User: The target is a DUF952 domain-containing protein from Rhodobacterales: MLIYKIFSDDEWATLQANGDTLGAPIDLADGFVHFSTAEQATETAAKHFAGRDGLMVLALDTDAMGEALKWEVSRGDALFPHLYRALRLDEVIWAKPLPLVDGRHQFPDDMTCG
The starting binder is a nanobody: QVQLVESGGGLVQAGGSLRLSCAASRYISGTYAMAWFRRAPGKEREFVAAIFWKLGPTYYADSVKGRFTISRDHAKNTVSLQMNSLRPEDTAVYYCAIIGFSEVGGEYKRLDYWGQGTRVTVSA

Structure prediction before any mutation:
């Protein structure tokens, strides 16, 4: 199953340079790395990234994450995937631009719905 | 077993500056950040600033961007927070934290160490 992370270009560059990351500032503040399912990603972009350019979407495979990945209730009583460790570069399946077009982020066609 | 000791808090007038310092009692191996959080009276603890220890990316809360600067000294295991253009709204107890993970024997161990805090009061 694939899950997704929205990073700024700088956050993506940091992951590439370091080989791992504790995530964005919100992830550090919460103590885990926040992810979205394909179905959740549009609302996440609209709520937390509205109007922002310079974004990437990363796809990650939950099968490689083990017990550190937990599904926890969050926004709207839905379960969201949370990683209780550093995210590693070698866990990224792909990374693609998430452009802002006409006020909305355009997600890649190859995102898998679960 | 890691102790964090904050210093540099105090009373300052609005528009003034303070420099907070936080020393860790020993070197820590792993992937972690040193961070500052604060708790204002009657409010929840909130994130202020962080620096990722190895390569040094910094992050700031929107409320402090451009006024606060976080820095680190690897040799002293110390993080500092330079706070300029202080406002009454910055009044809080400021906590230093080490947040992250180390890997031991293929298992991740959470790093979650906090200091006791240093009080900053900004008067009008």
């Amino acid at each position: 199953m694939l899950i997704y992370k929205i990073f700024s270009d700088d956050e993506w560059a940091t992951l590439q340079a370091n080989g791992d990351t504790l995530g964005a500032p919100i992830d550090l503040a919460d103590g885990f790395v926040h992810f979205s399912t394909a179905e959740q990603a549009t609302e996440t972009a609209a709520k937390h990234f509205a109007g922002r350019d310079g974004l990437m979407v990363l796809a990650l495979d939950t099968d490689a994450m083990g017990e550190a990945l937990k599904w926890e209730v969050s926004r709207g009583d839905a379960l969201f995937p949370h990683l209780y460790r550093a995210l590693r570069l070698d866990e990224v399946i792909w990374a693609k631009p998430l452009p802002l077009v006409d006020g909305r982020h355009q997600f890649p066609d190859d995102m898998t719905c679960g | 077993q890691v102790q964090l000791v904050e210093s540099g808090g105090g009373l300052v007038q609005a528009g003034g500056s303070l420099r907070l310092s936080c020393a860790a009692s020993r070197y820590i191996s792993g992937t972690y950040a040193m961070a500052w959080f604060r708790r204002a009276p009657g409010k929840e603890r909130e994130f202020v600033a962080a620096i990722f220890w190895k390569l040094g990316p910094t992050y700031y809360a929107d409320s402090v961007k451009g006024r606060f600067t976080i820095s680190r000294d690897h040799a002293k295991n110390t993080v500092s927070l330079q706070m300029n253009s202080l406002r009454p709204e910055d009044t809080a107890v400021y906590y230093c934290a080490i947040i992250g993970f180390s890997e031991v024997g293929g298992e991740y161990k959470r790093l979650d160490y906090w200091g006791q805090g240093t009080r900053v009061t900004v008067s009008a």
How does it sit on the target?

Advisor: The predictions give it no reliable placement. Every structure and binding outcome here comes from computation, not experiment. Numbering is sequential along each chain, and residues are the binder's unless marked as the target's.

User: What does A33M in CDR1 do?

Advisor: Predicted affinity is lower. Methionine replaces a methyl group with a long, flexible chain, but neither version docks reliably, so contacts cannot explain the loss.

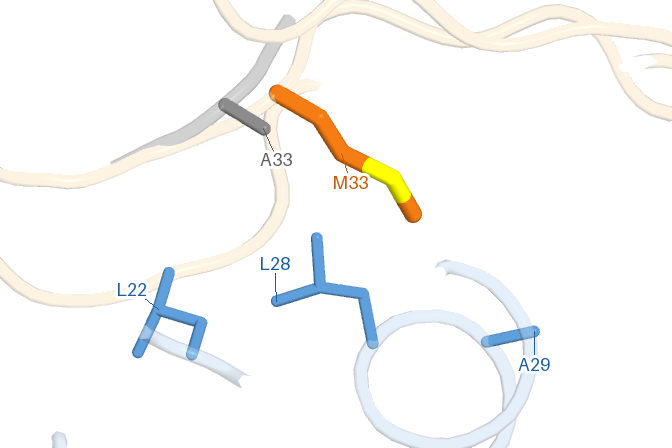
A33M, with the old side chain in gray, the new one in orange, and target L22, L28 and A29 in blue. Only one of the repeated predictions is pictured each time, with dashes for its possible hydrogen bonds; the discussion ignores those that don't recur across predictions.

User: And F101E in CDR3?

Advisor: This change is computed to be unfavorable. An aromatic ring gives way to a negative charge, and the placement stays uncertain.

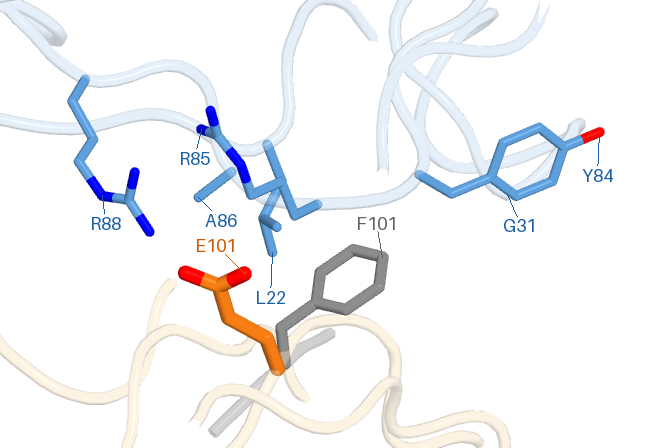
F101E with target L22, Y84 and R85.

User: What about F101Q?

Advisor: Predicted affinity is again lower, still without a dependable pose. Glutamine is neutral, so charge alone probably does not explain both losses.

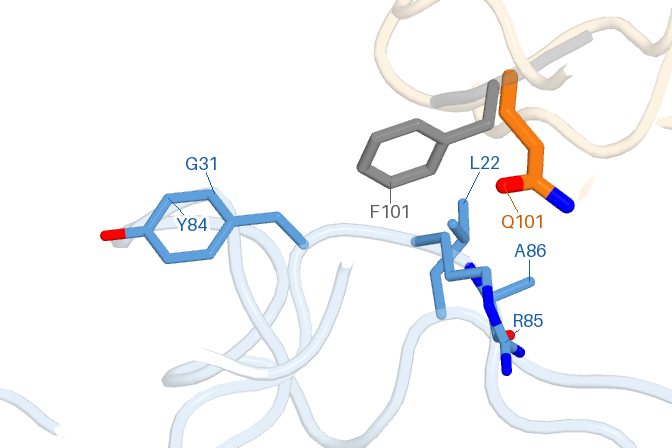
F101Q alongside target L22, G31, Y84 and R85.

User: How does T31K+L55I, in CDR1 and CDR2, fare?

Advisor: Predicted affinity is about the same. This mutant does settle into a pose, with K31 lying against target D20 in a salt bridge and I55 making no lasting contact. A plausible charge pair need not bring a net gain, and neither change is kept.

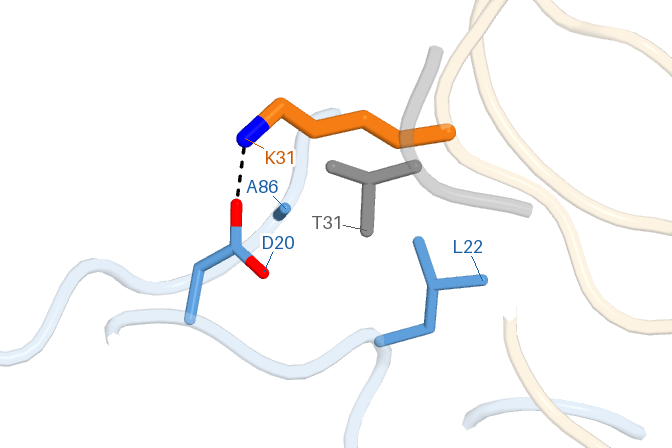
T31K with target D20, L22 and A86.

User: What happens with F52T in CDR2?

Advisor: It is computed to be roughly neutral. Threonine is smaller and more polar, but with neither version reliably placed, there are no contacts to compare.

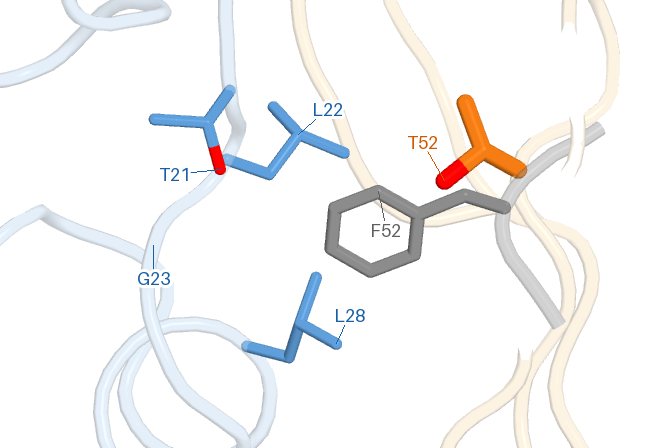
F52T with target T21, L22 and L28.

User: And F101L?

Advisor: Predicted affinity is lower, and the pose remains unresolved. Even hydrophobic leucine fails to replace F101, which suggests that the ring's size or shape matters. The starting design is still the current lead.

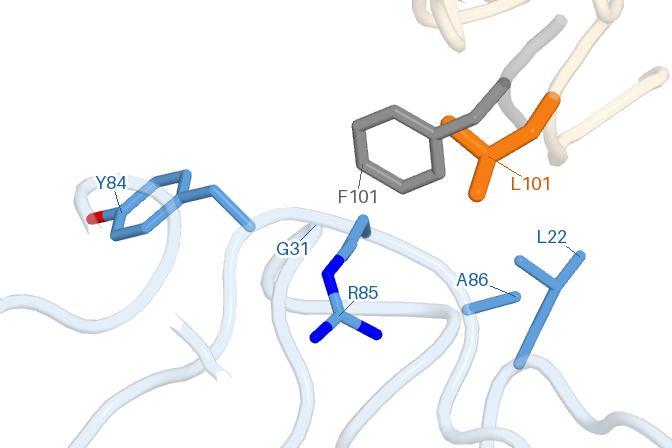
F101L alongside target L22, Y84 and R85.

User: What does I99R in CDR3 do?

Advisor: Predicted affinity is far higher, and this mutant becomes the current lead. The previously unplaced nanobody now has a defined pose, with R99 resting against target L28 and hydrogen bonding to the backbone of target L28 and A29, both in a helix. Arginine has the reach and the donor groups to engage backbone carbonyls, which probably anchors the loop.

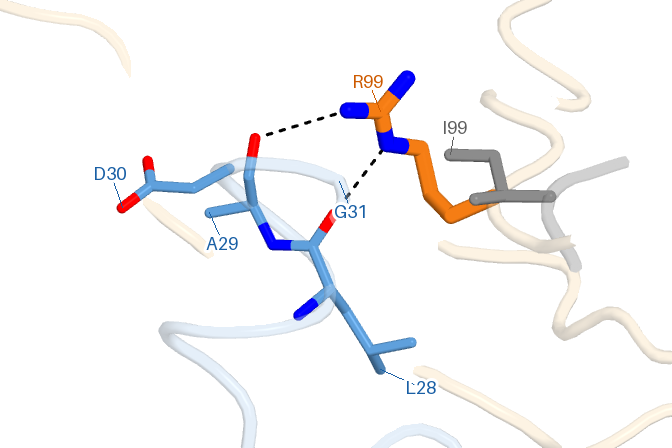
I99R with target L28, A29, D30 and G31.

User: How about Y59F in CDR2?

Advisor: It is computed to be favorable and joins I99R in the current lead. Y59 lies against target E11 and P25, whereas F59 meets target E11 and T14, a helical turn apart. Removing the hydroxyl may let the ring settle better along that helix, apparently outweighing the lost contacts, which include one between A33 and target L28.

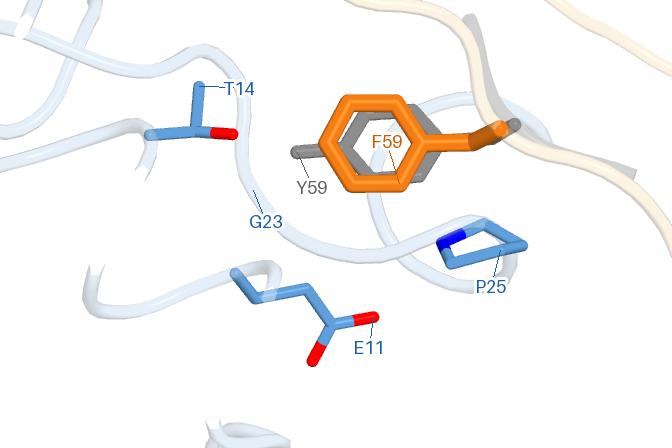
Y59F with target E11, T14 and P25.

User: And Y32E in CDR1?

Advisor: Predicted affinity is far lower. Y32 only grazes target L22, yet with glutamate the nanobody loses its reliable placement. So light a contact does not explain this, though the ring might support the binder's own loops.

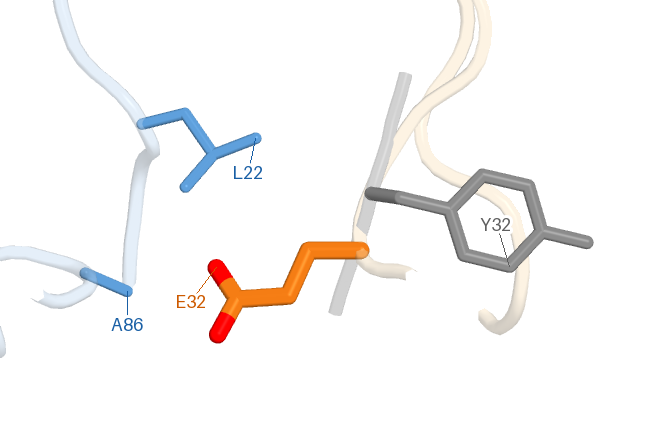
Y32E with target L22 and A86.

User: What about G100I+F101Y in CDR3?

Advisor: The pair is computed to be strongly unfavorable. In the current lead, G100 brushes target L22 and F101 nestles against target L22, Y84 and R85. The mutant docks differently, with Y101 against target D90 and no persistent contact from I100. Added bulk may spoil the original fit, but the two effects cannot be separated.

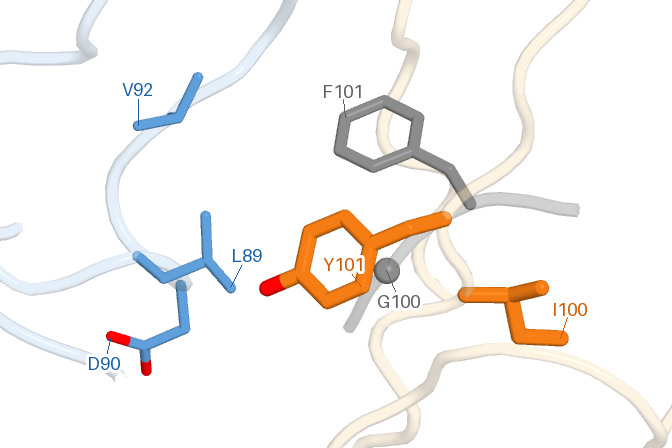
G100I+F101Y, with the old binder laid onto the new pose, and target L89, D90 and V92.

User: How does Y108V+R110G, further along CDR3, fare?

Advisor: Predicted affinity is lower. Y108 leans on target R85, while the shorter V108 only skims target Y84 and R85. G110 gives up the hydrogen bonds from R110 to the backbone of target D30 and G31, along with its packing against target G31 and Y84. Either change, or both, could be responsible.

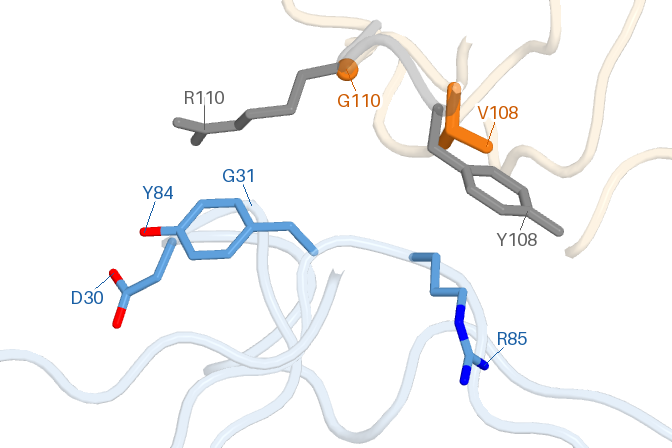
Y108V+R110G with target D30, G31, Y84 and R85.

User: What does F52Q do?

Advisor: This change is computed to be unfavorable. F52 sits among target T14, T21, L22 and L28, whereas Q52 makes only glancing contact with target D20, T21 and L22. F59 also loses touch with target E11. The patch of leucines and threonines seems to suit a broad nonpolar ring in this pose, although F52T makes little difference in the unplaced starting design.

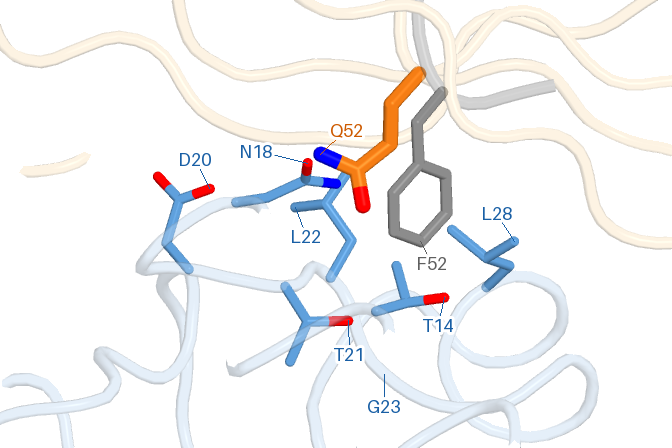
F52Q with target T14, D20, T21, L22 and L28.

User: And R99I?

Advisor: Predicted affinity is much lower. Isoleucine still rests against target L28, but its side chain cannot hydrogen bond to the backbone there. R110 also loses its bond to target G31 and its packing against target Y84. This supports the idea that R99's polar tip positions the rest of CDR3.

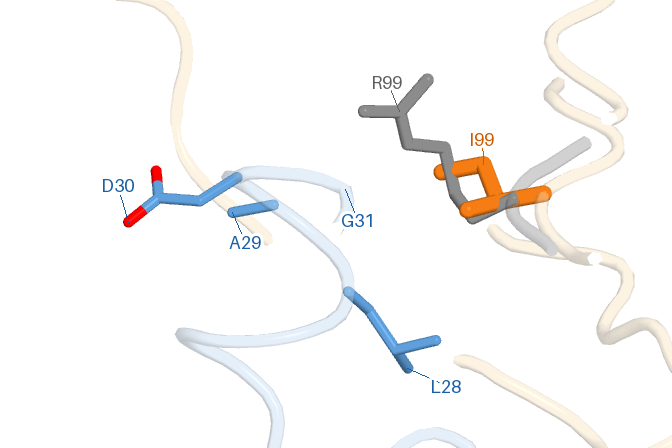
R99I alongside target L28, A29, D30 and G31.

User: What happens with L55G+P57S in CDR2?

Advisor: Predicted affinity is higher, and both changes enter the current lead. L55 lies against target N18, which G55 scarcely reaches. S57 keeps proline's contact with target T14 and adds a hydrogen bond to target N18. A small polar residue may suit this polar stretch of helix, or the loop may benefit from greater freedom, but neither change is tested alone.

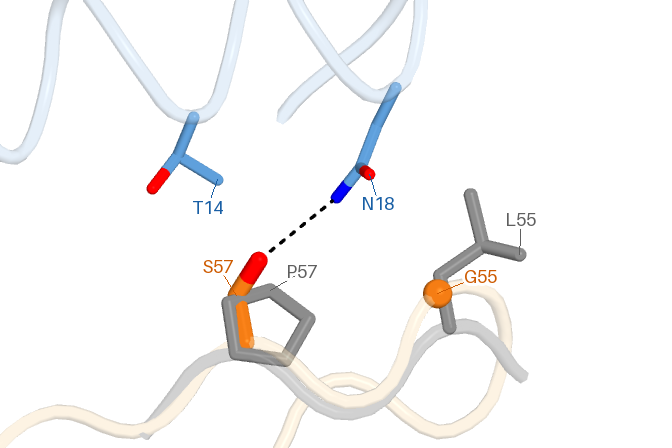
L55G+P57S with target T14 and N18.

User: How about Y32L?

Advisor: It is computed to be highly unfavorable. Tyrosine's faint contact with target L22 gives way to an uncertain placement of the whole binder. Since both a charged and an aliphatic replacement fail, a structural role for the ring is plausible, though the target contacts do not show one.

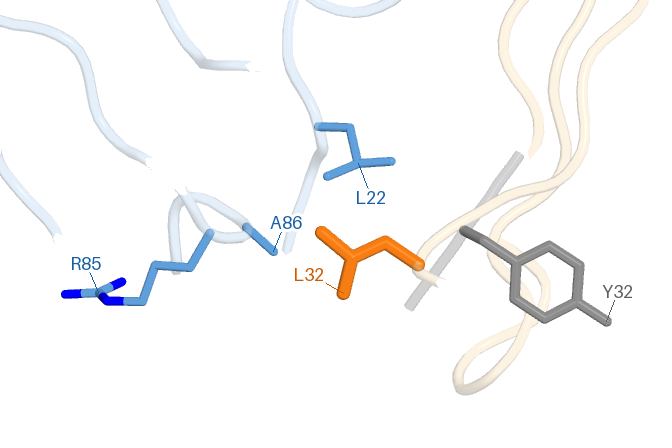
Y32L with target L22, R85 and A86.

User: And F52L?

Advisor: Predicted affinity is lower. Leucine only brushes target T14, N18 and L22, losing phenylalanine's close fit against target T14, T21, L22 and L28. Hydrophobicity alone appears insufficient to cover this patch.

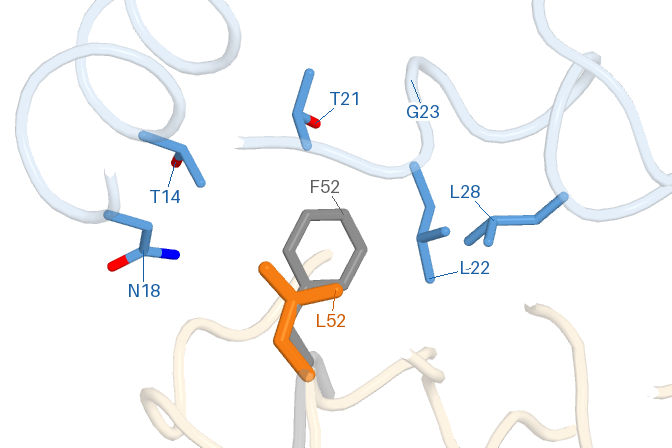
F52L with target T14, N18, T21, L22 and L28.

User: What does F59H do?

Advisor: Predicted affinity is essentially unchanged, so F59 stays. Histidine keeps the contact with target E11 and trades packing against target T14 for a hydrogen bond to it. Either way of engaging that threonine seems to serve.

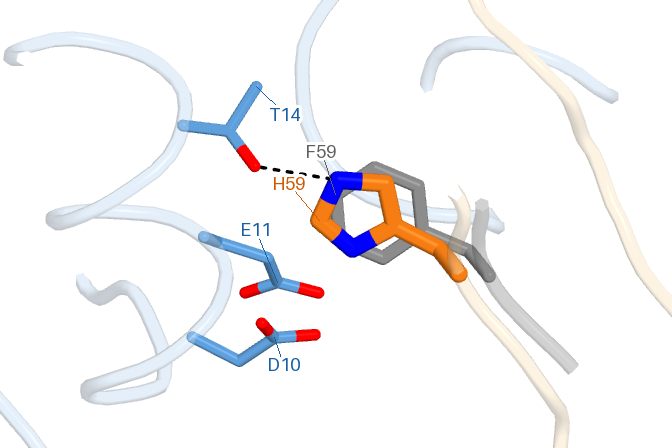
F59H with target D10, E11 and T14.

User: And G100A?

Advisor: It is computed to be about neutral, and G100 stays. Alanine loses glycine's light touch on target L22. Elsewhere, T31 gains packing and a hydrogen bond with target D20, and F101 reaches target G31, while R99 and R110 lose their bonds to the backbone of target A29 and G31, respectively. These gains and losses may cancel.

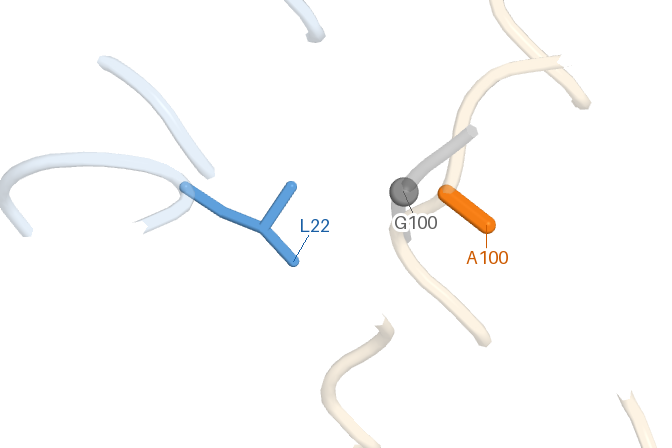
G100A with target L22.

User: Which design ranks best overall?

Advisor: The mutant carrying L55G+P57S+Y59F+I99R has a confidently modelled interface and far higher predicted affinity than the start. Its sequence is: QVQLVESGGGLVQAGGSLRLSCAASRYISGTYAMAWFRRAPGKEREFVAAIFWKGGSTFYADSVKGRFTISRDHAKNTVSLQMNSLRPEDTAVYYCAIRGFSEVGGEYKRLDYWGQGTRVTVSA

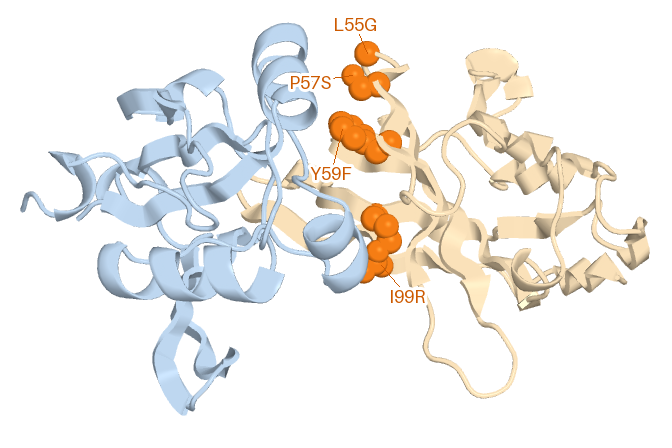
The whole final complex, with the target in pale blue, the binder in pale orange, and side chains that differ from the start as orange spheres.

User: What does this target want from a binder?

Advisor: The predictions favor long hydrogen bond donors aimed at the backbone from target L28 to G31. R99 has the clearest support, while R110 bonds to the same stretch but is tested only together with Y108.

They also favor aromatic rings around target L22, with F52 extending to target T14 and L28, and F101 to target Y84 and R85. Y108 adds contact with target R85, and framework F37 and F47, both untested, meet target A29 and P25, respectively. Along the helix bearing target E11, T14 and N18, phenylalanine or histidine suits position 59, and G55 with S57 is favored as a pair.

The predictions argue against isoleucine at 99, against giving up the ring at 101 or, in this pose, at 52, and against combining G100I with F101Y. They also favor keeping Y32, since even a residue that hardly meets the target can be costly to replace.